The binder covered a mostly helical surface of the diversity-generating retroelement protein Avd, from Bacteria candidate phyla, where a short loop joins two helices and the N-terminal tail lies nearby. Every structure and binding effect described here was computed, and none was measured.

Target: MERAEVPILKKTIELYKTYYNFLELFPKKDKYALGAKCEEYIIAVLELLLETSYLPKEAKRPILLAANNKFETLKIFIRVLRELKILDQKKYLTLQTTIQEIGRMFGGWIKTL

Starting antibody Fv: VH: DVQLQESGPSLVKPSQTLSLTCSVTGDFLSRALWSWIRKFPGNRLEYMGYVLRSGYTYYNPSLKSRISITRDTSKNQYYLDLNSVTTEDTATYYCANLYHGYWGQGTLVTVSA VL: DIVLTQSPATLSVTPGNSVSLSCRASQSIEDELHWYQQKSHESPRLLIKYASTRESGIPSRFRGRGRGTRFRLSINSVETEDFGMYFCQQYYSRNVTFGGGTKLEIK

The two are predicted to dock like this:
């Protein structure tokens, strides 16, 4: 049986890979500013998800909530990248597809804790 | 391969502090609950607590005022201090990673005048 | 604290026969139950994680089942090497607890 951590980790890694490729194309100013911040937040979500993997179930909830909070902040930053036209609409929608899947996974997992 | 090994005294006098060391080889378990468990005469197992790599600890409430678990990440070791022991603390003490199921051999500690 | 009650305390079996060991939790722990074997003078050996997942190297004759408050470990065609103590352990609460154990012995 697949533990709840595995699907969300897989999707968050997918998000990171897609974002990494788009980040390469950012203007230098943005790459090292909001672009780097978004990358940092994706990595922080991955690190927090890994922290839950070995904990007793009751101990997972605070860490999962922290991961979700960072993920919600990331969603805002990605929207700002579109609004500043650093991400075009096509790249933004590609990220949004994966972001929405991850969001549903967070919501579902948190409800079971 | 991961191995855990307990070391420390086998005899402790009442009112003294029981101090044990767990040495971990194989460095597989850097993100783990580094635990102490004891087995009383009569085969009853009691979870004592854990320390994380970060130094964060959790202690069994029944031991909270007497127990301290610490670690030295440079030596890949972690430690148990149990204060004010009585003959009721006579047990076989194990270090363990319960998530991965790796246990040391156990060390019998007798508390006797 | 979550109390795990194992039964029977002792189970006598002739090699080749099958047995089932019981563990009951005082509250739902979903599937967060692990099974250990401990032979004399050895450390505990993890057999089953999360009620039903066998660890690497554990023979298929060991099967775990259950969810909620009721769990069982089955051993089909018991071999002489299987005799010893069996403990259940919940991994649901921060305060991990163990069952009192079942001694599996030769009949």
């Amino acid at each position: 049986m697949e533990r709840a951590e595995v699907p969300i980790l897989k999707k968050t890694i997918e998000l990171y890979k897609t974002y990494y490729n788009f980040l390469e194309l950012f203007p230098k100013k943005d790459k090292y500013a909001l672009g780097a911040k978004c990358e940092e937040y994706i990595i922080a979500v991955l690190e927090l998800l890994l922290e839950t993997s070995y904990l007793p179930k009751e101990a997972k909830r605070p860490i999962l909530l922290a991961a979700n909070n960072k993920f919600e902040t990331l969603k805002i930053f990605i929207r700002v990248l579109r609004e500043l036209k650093i991400l075009d609409q096509k790249k933004y929608l590609t990220l949004q597809t994966t972001i929405q899947e991850i969001g549903r996974m967070f919501g579902g997992w948190i409800k079971t804790l | 391969d991961v191995q855990l090994q307990e070391s420390g005294p086998s005899l402790v006098k009442p009112s003294q502090t029981l101090s044990l060391t767990c040495s971990v080889t194989g460095d597989f378990l850097s993100r783990a609950l580094w635990s102490w468990i004891r087995k009383f005469p009569g085969n009853r197992l009691e979870y004592m607590g854990y320390v994380l790599r970060s130094g964060y600890t959790y202690y069994n409430p029944s031991l909270k005022s007497r127990i301290s678990i610490t670690r030295d990440t440079s030596k890949n070791q972690y430690y148990l201090d149990l204060n004010s022991v009585t003959t009721e603390d006579t047990a076989t003490y194990y270090c363990a990673n319960l998530y991965h199921g790796y246990w040391g051999q156990g060390t019998l500690v007798t508390v006797s005048a | 604290d979550i109390v795990l009650t194992q039964s029977p305390a002792t189970l006598s079996v002739t090699p080749g026969n099958s047995v089932s060991l019981s563990c009951r939790a005082s509250q739902s722990i979903e599937d967060e139950l692990h099974w250990y074997q401990q032979k004399s003078h050895e450390s505990p050996r993890l057999l089953i994680k999360y009620a039903s997942t066998r660890e690497s190297g554990i023979p298929s004759r060991f099967r775990g089942r259950g969810r909620g408050t009721r769990f069982r470990l089955s051993i089909n065609s018991v071999e002489t090497e299987d005799f010893g103590m069996y403990f259940c352990q919940q991994y649901y609460s921060r305060n991990v607890t163990f069952g009192g154990g079942t001694k599996l012995e030769i009949k």

Numbering is sequential along each chain. Antibody residues are marked VH or VL, and unmarked residues belong to the target. The starting design was the first reference.

The first variant, VH Arg31Val/Leu33Tyr, replaced an arginine resting against Tyr54 and a leucine touching Tyr54 and Pro56. The modelled interaction stayed about level, and the reference was retained. The valine made no steady contact, but the tyrosine and its neighbours met Tyr54, which may have compensated.

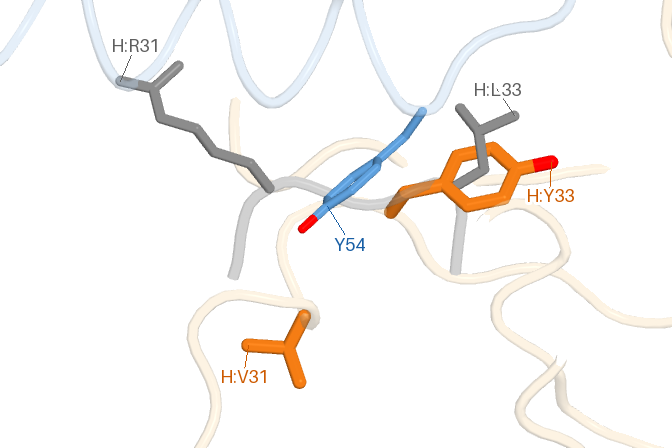
VH Arg31Val/Leu33Tyr beside Tyr54, with the old binder laid onto the new pose, old side chains in gray, new ones in orange and target residues in blue. Here and below, any dashes link polar atoms that lie close in one sampled model; the description keeps to bonds found in a majority of the models.

VH Tyr99Gln with VL Tyr91Ser removed two aromatic rings. The VH ring had lain against Ser53 and Tyr54, while the VL ring had covered Tyr54, Leu55 and Pro56 and hydrogen-bonded to the Tyr54 backbone. The modelled interaction weakened. Glutamine still reached Ser53 and Tyr54, but serine kept only a backbone bond to Lys57, suggesting that lost loop coverage mattered.

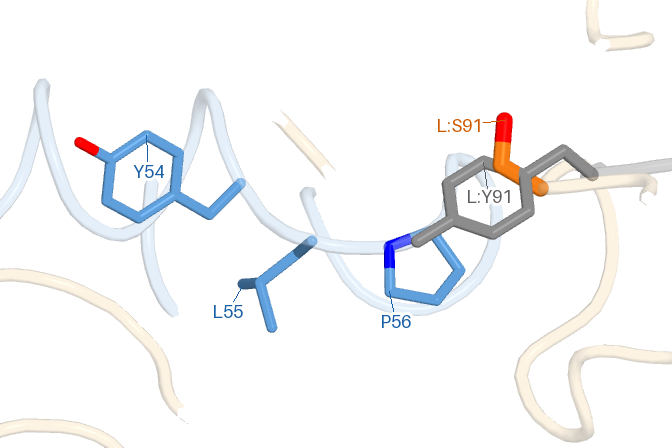
VL Tyr91Ser with Tyr54, Leu55 and Pro56.

VH Gly101Ala with VL Arg94Lys altered a glycine with no steady target contact and an arginine that lay against Glu58 and Ala59, its backbone bonded to Glu58. The modelled interaction grew stronger, and this became the reference. Lysine preserved those contacts and alanine added none, so neither obviously explained the gain. Elsewhere, VH Leu33 and VH Tyr50 settled against Leu55, and VH Leu52 moved from Tyr54 to Glu51.

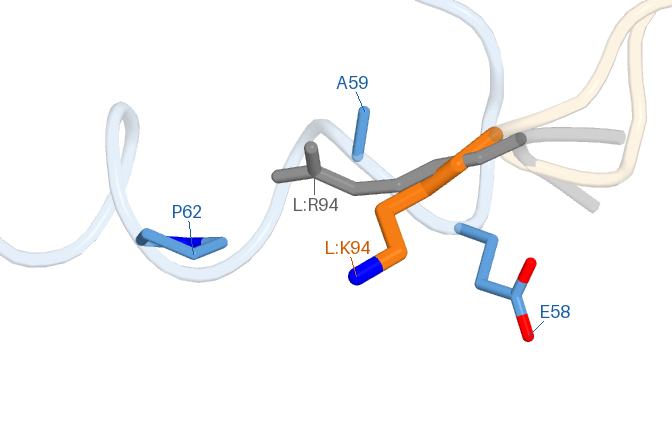
VL Arg94Lys with Glu58, Ala59 and Pro62.

In VH Leu52Met with VL Tyr91Arg, the outgoing leucine had touched Glu51, Leu55 and Ile63, and the tyrosine had spanned Tyr54 through Pro56. A weaker modelled interaction followed. Methionine missed Ile63, while arginine held Pro56 and the Lys57 backbone but lost Tyr54 and Leu55. A flexible, charged chain was probably a poor substitute for a ring on this largely nonpolar patch.

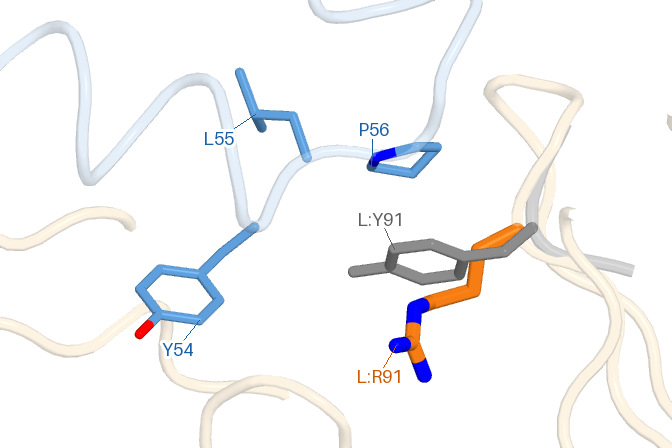
VL Tyr91Arg with Tyr54, Leu55 and Pro56.

VH Leu29Ile/Tyr50Lys changed a leucine that only grazed Tyr54 and a tyrosine seated against Leu55. The modelled interaction became much weaker, and no reliable pose emerged. Putting a charge beside a leucine may have been costly, though no contacts were available to confirm it.

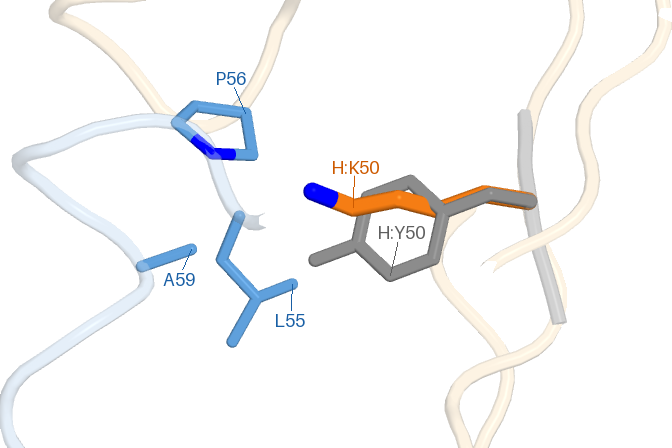
VH Tyr50Lys near Leu55, Pro56 and Ala59, with the variant laid onto the earlier design's pose.

Next came VH Leu33Trp/Leu52Asn, at leucines that both touched Leu55, the first also meeting Tyr54 and the second Glu51 and Ile63. This greatly weakened the modelled interaction. Tryptophan traded Tyr54 for Pro56, and asparagine hydrogen-bonded to Glu51 while VH Ser54 lost its bonds to that glutamate. The new bond may simply have displaced better ones.

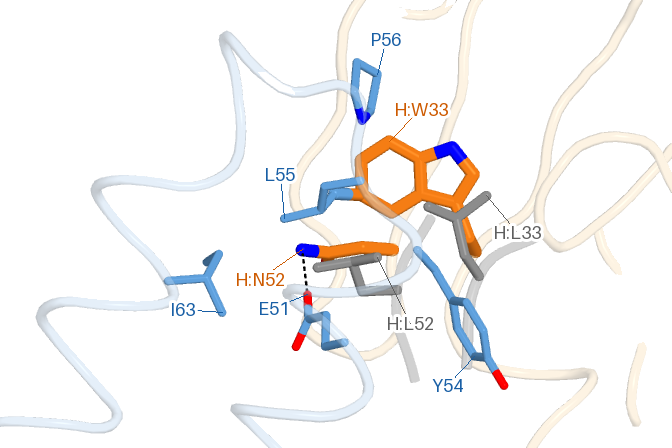
VH Leu33Trp/Leu52Asn with Glu51, Tyr54, Leu55, Pro56 and Ile63.

VH Leu52Ala with VL Glu30Asp shortened both the leucine touching Glu51, Leu55 and Ile63 and a glutamate that lay along Lys57 in a salt bridge. The modelled interaction strengthened, making this the reference. Alanine touched only Glu51, and aspartate kept the bridge. VH Tyr56 now reached Leu55 and Ala59, and VH Tyr50 reached Pro56, so the smaller side chain may have let neighbouring rings close in.

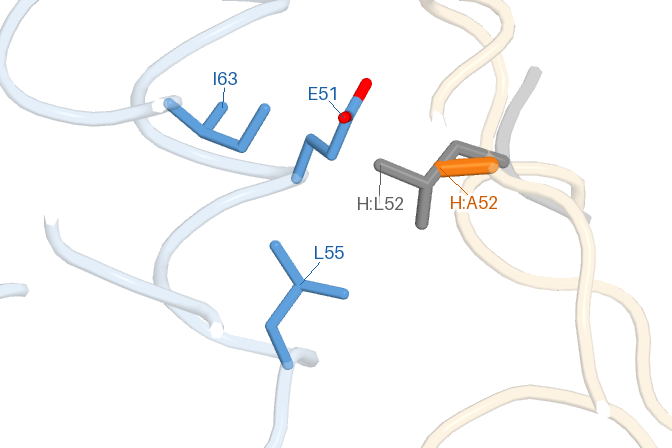
VH Leu52Ala with Glu51, Leu55 and Ile63.

VH Tyr56His with VL Arg54Leu replaced the ring lying on Leu55 and Ala59, along with an arginine that had no steady target contact. Here the modelled interaction was weaker. Histidine merely brushed Glu51, and the leucine made no contact. VH Tyr50 lost Pro56 and VH Ser54 lost its backbone bond to Glu51, suggesting that this VH loop sat less snugly in this combination.

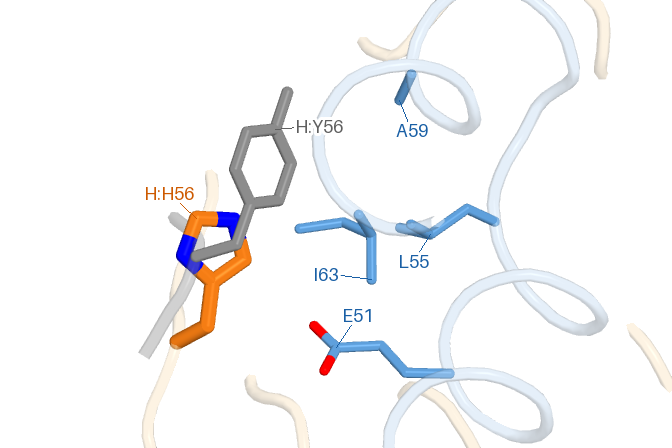
VH Tyr56His with Glu51, Leu55, Ala59 and Ile63.

VH Ser54Arg with VL Tyr50Phe changed a serine bonded to Glu51 through both backbone and side chain, and a tyrosine lying against Arg3. The modelled interaction fell sharply, although arginine formed a salt bridge with Glu51 and phenylalanine stayed on Arg3. VH residues 50, 52 and 56 all lost some packing. Arginine's bulk or the missing tyrosine hydroxyl could have been responsible.

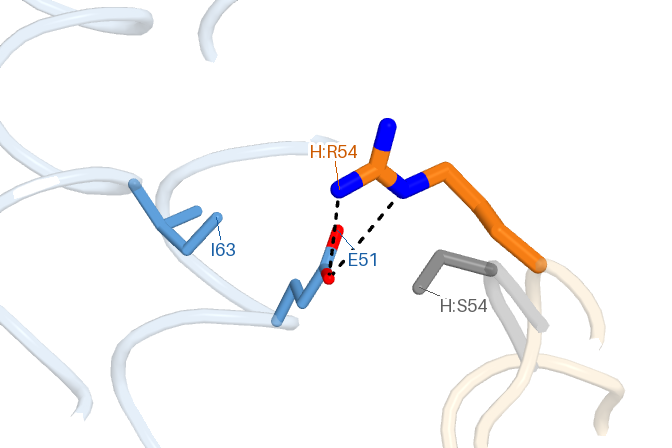
VH Ser54Arg with Glu51 and Ile63, the old binder laid onto the new pose.

VL Tyr50Leu/Ser93His took away the ring against Arg3 and enlarged a serine at the fringe of Pro56 and Glu58. The result was a far weaker modelled interaction, with no dependable placement. Aromatic faces suit arginine's flat charged group, so leucine may have been a poorer partner, though histidine could also have crowded the loop.

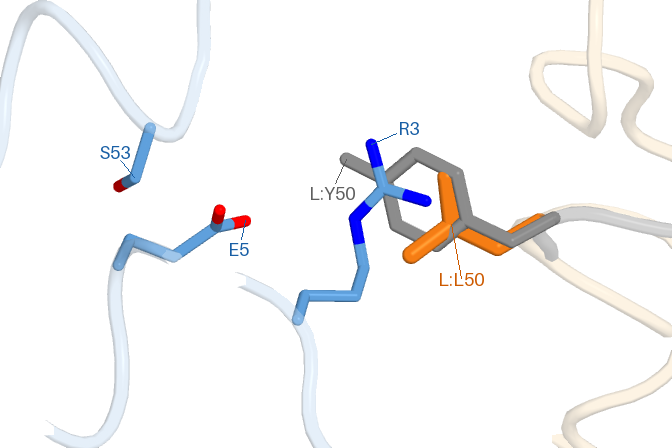
VL Tyr50Leu near Arg3, Glu5 and Ser53, with the variant laid onto the earlier design's pose.

Another variant combined VH Tyr50Asn/Ala52Val/Arg53Ser with VL Asp31Thr. The tyrosine had covered Leu55 and Pro56, the alanine had touched Glu51, and the arginine and aspartate had formed salt bridges with Glu47 and Arg3, respectively. The modelled interaction weakened greatly, and the pose shifted. Valine reached Ile63 and serine's backbone bonded to Glu51, but asparagine scarcely met Leu55 and both bridges disappeared. Those losses probably outweighed the additions.

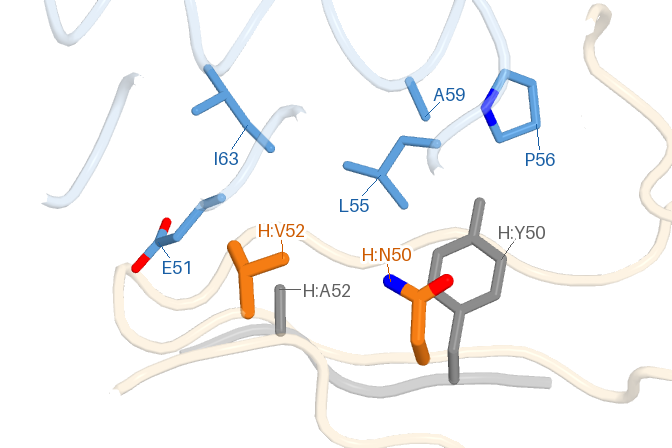
VH Tyr50Asn/Ala52Val with Glu51, Leu55, Pro56, Ala59 and Ile63.

VH Arg53Pro with VL Asp30Glu/Tyr50Phe/Ser93Ile altered the salt-bridge partners of Glu47 and Lys57, the ring on Arg3 and the serine skimming Pro56 and Glu58. The modelled interaction was much weaker, and the pose was uncertain. Proline cannot form a salt bridge and restricts the backbone, but its share of the loss could not be separated.

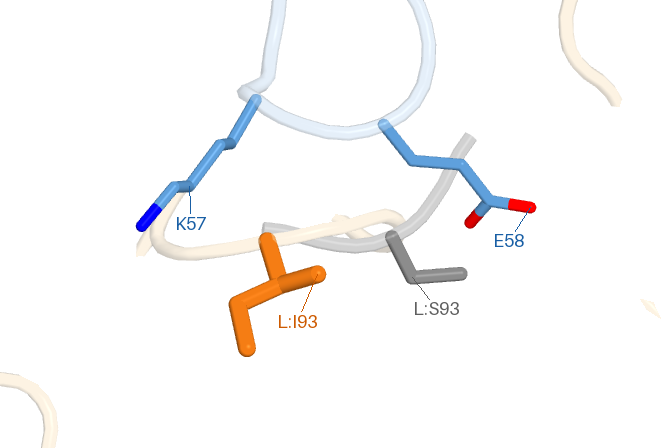
VL Ser93Ile with Lys57 and Glu58.

VH Leu29Met with VL Tyr50Met put methionines in place of a leucine just brushing Leu50 and the tyrosine against Arg3. A large drop in the modelled interaction followed, without a trustworthy pose. Loss of the aromatic partner for Arg3 was again a plausible cause.

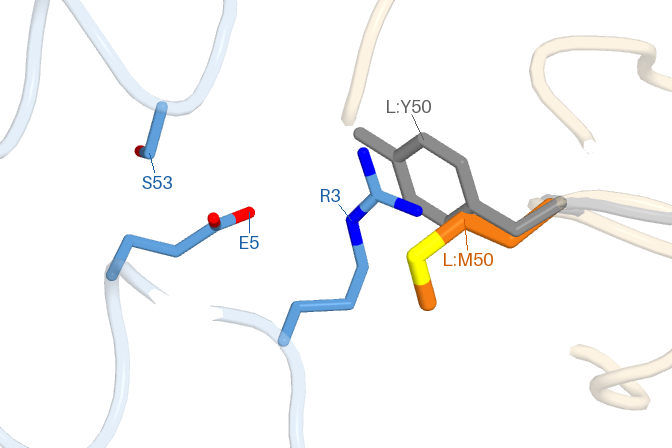
VL Tyr50Met near Arg3, Glu5 and Ser53, with the variant laid onto the earlier design's pose.

VH Ser54Gly/Leu98Lys with VL Tyr50Phe/Tyr91Trp changed the serine bonded to Glu51, a leucine without steady contact, and the tyrosines on Arg3 and on Tyr54 through Pro56. The modelled interaction came out far weaker, and the binder could not be placed with confidence. The variant removed hydroxyls that had bonded to Glu51 and the Tyr54 backbone, which may have contributed.

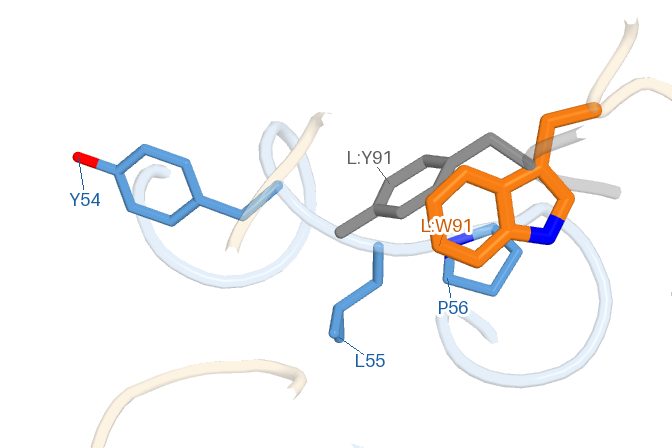
VL Tyr91Trp with Tyr54, Leu55 and Pro56.

VH Ala52Leu/Arg53Leu replaced the alanine against Glu51 and the arginine paired with Glu47. The modelled interaction got weaker. The restored leucine regained Leu55, but the other only grazed Glu51, leaving the salt bridge broken. VH Tyr50 and VH Tyr56 lost the contacts they had gained when alanine arrived, supporting the idea that a small residue left them room.

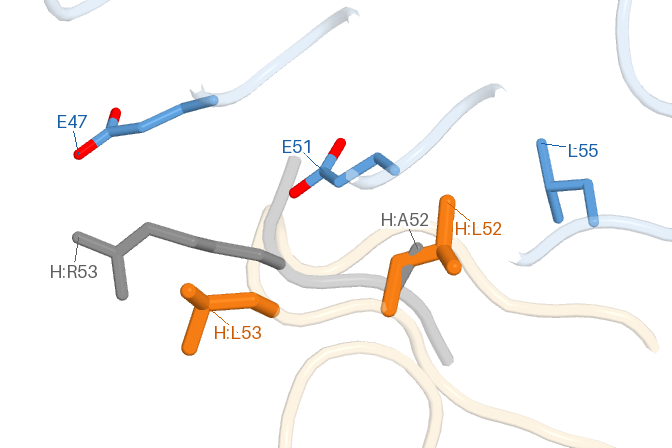
VH Ala52Leu/Arg53Leu with Glu47, Glu51 and Leu55.

VH Tyr99Phe with VL Asp30Trp changed the aspartate paired with Lys57 and a tyrosine that touched Ser53 and Tyr54 and now bonded to the Ser53 backbone. The modelled interaction dropped steeply. Phenylalanine kept only Tyr54, and tryptophan found no steady partner. Losing both polar anchors was the likely cause.

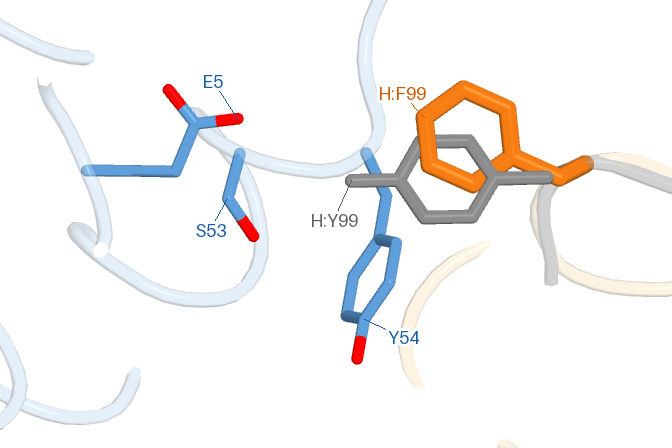
VH Tyr99Phe with Glu5, Ser53 and Tyr54.

In VH Ala32Met/Trp34Leu/Tyr56His with VL Val96Thr, the alanine had touched Tyr54, the tryptophan nothing steadily, the tyrosine Leu55 and Ala59, and the valine Pro56. The modelled interaction was stronger, and the variant became the reference. Methionine stretched across Leu50, Glu51 and Tyr54, leucine made no contact, histidine met Ile63, and threonine kept Pro56. Methionine's broader packing was a plausible contributor, though untested alone. The same histidine had appeared in a variant predicted to be weaker, so its value remained unclear.

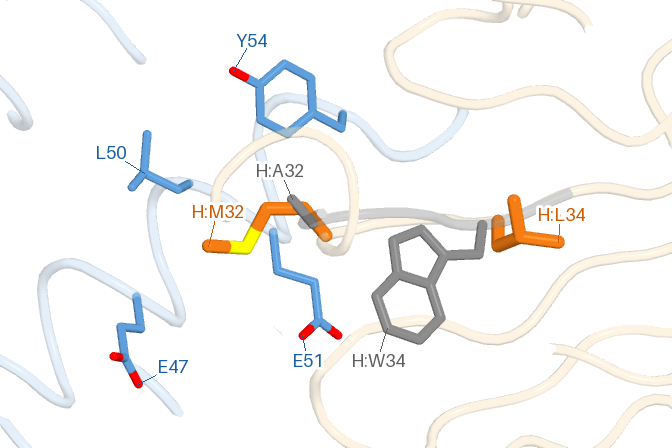
VH Ala32Met/Trp34Leu with Glu47, Leu50, Glu51 and Tyr54.

VH Leu29Ala/Tyr99Leu with VL Glu32Leu/Thr96Ile replaced the leucine now resting on Leu50, the tyrosine on Ser53 and Tyr54, a glutamate bridging to Arg3 and touching Lys57, and the threonine on Pro56. The modelled interaction weakened substantially. Both new VH residues made only glancing contact. The VL replacements kept Lys57 and Pro56 but lost the bridge, so thinner packing and missing polar bonds probably combined.

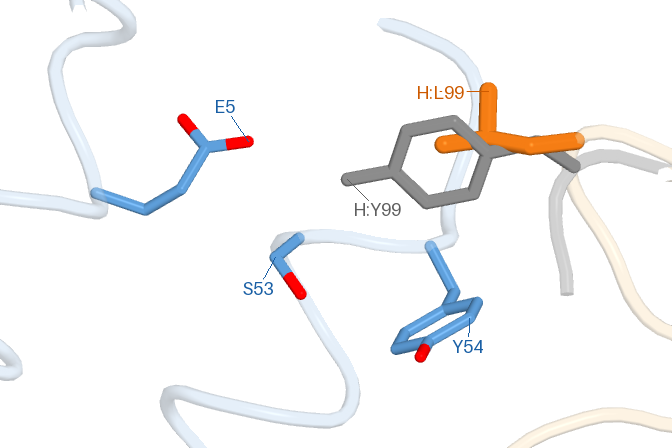
VH Tyr99Leu with Glu5, Ser53 and Tyr54.

The best design overall carried VH Ala32Met/Trp34Leu/Leu52Ala/Tyr56His/Gly101Ala and VL Glu30Asp/Arg94Lys/Val96Thr. Its modelled interaction was far stronger than the starting design's, and its interface was predicted with confidence.

Final design: VH: DVQLQESGPSLVKPSQTLSLTCSVTGDFLSRMLLSWIRKFPGNRLEYMGYVARSGHTYYNPSLKSRISITRDTSKNQYYLDLNSVTTEDTATYYCANLYHAYWGQGTLVTVSA VL: DIVLTQSPATLSVTPGNSVSLSCRASQSIDDELHWYQQKSHESPRLLIKYASTRESGIPSRFRGRGRGTRFRLSINSVETEDFGMYFCQQYYSKNTTFGGGTKLEIK

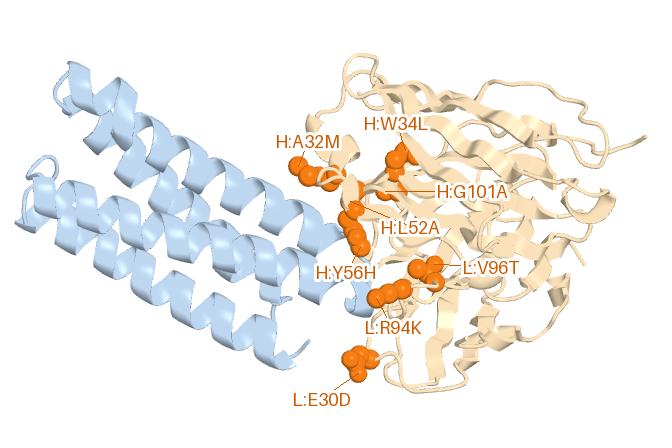
The whole final complex, with the target in pale blue, the binder in pale orange and side chains that differ from the start as orange spheres.

Although no change was tested alone, the predictions favored close packing around Tyr54, Leu55 and Pro56, bordered by complementary charges. Tyrosines at VL 91 and VH 99 supplied both rings and hydrogen bonds to the target backbone, while VH Leu33, Tyr50 and Met32 extended the nonpolar cover. Glu51 was best served by a small residue at VH 52 and a hydrogen-bonding serine at VH 54, and Glu47 by arginine at VH 53. Arg3 and Lys57 suited acidic residues at VL 30 to 32, with VL Tyr50 against Arg3, and VL residues 91, 92 and 94 held Lys57 and Glu58 through backbone bonds. The predictions argued against adding bulk at VH 52 or 54, giving up the salt bridges, or replacing the tyrosines at VH 50, VH 99, VL 50 and VL 91, even with other aromatic residues where those were tried.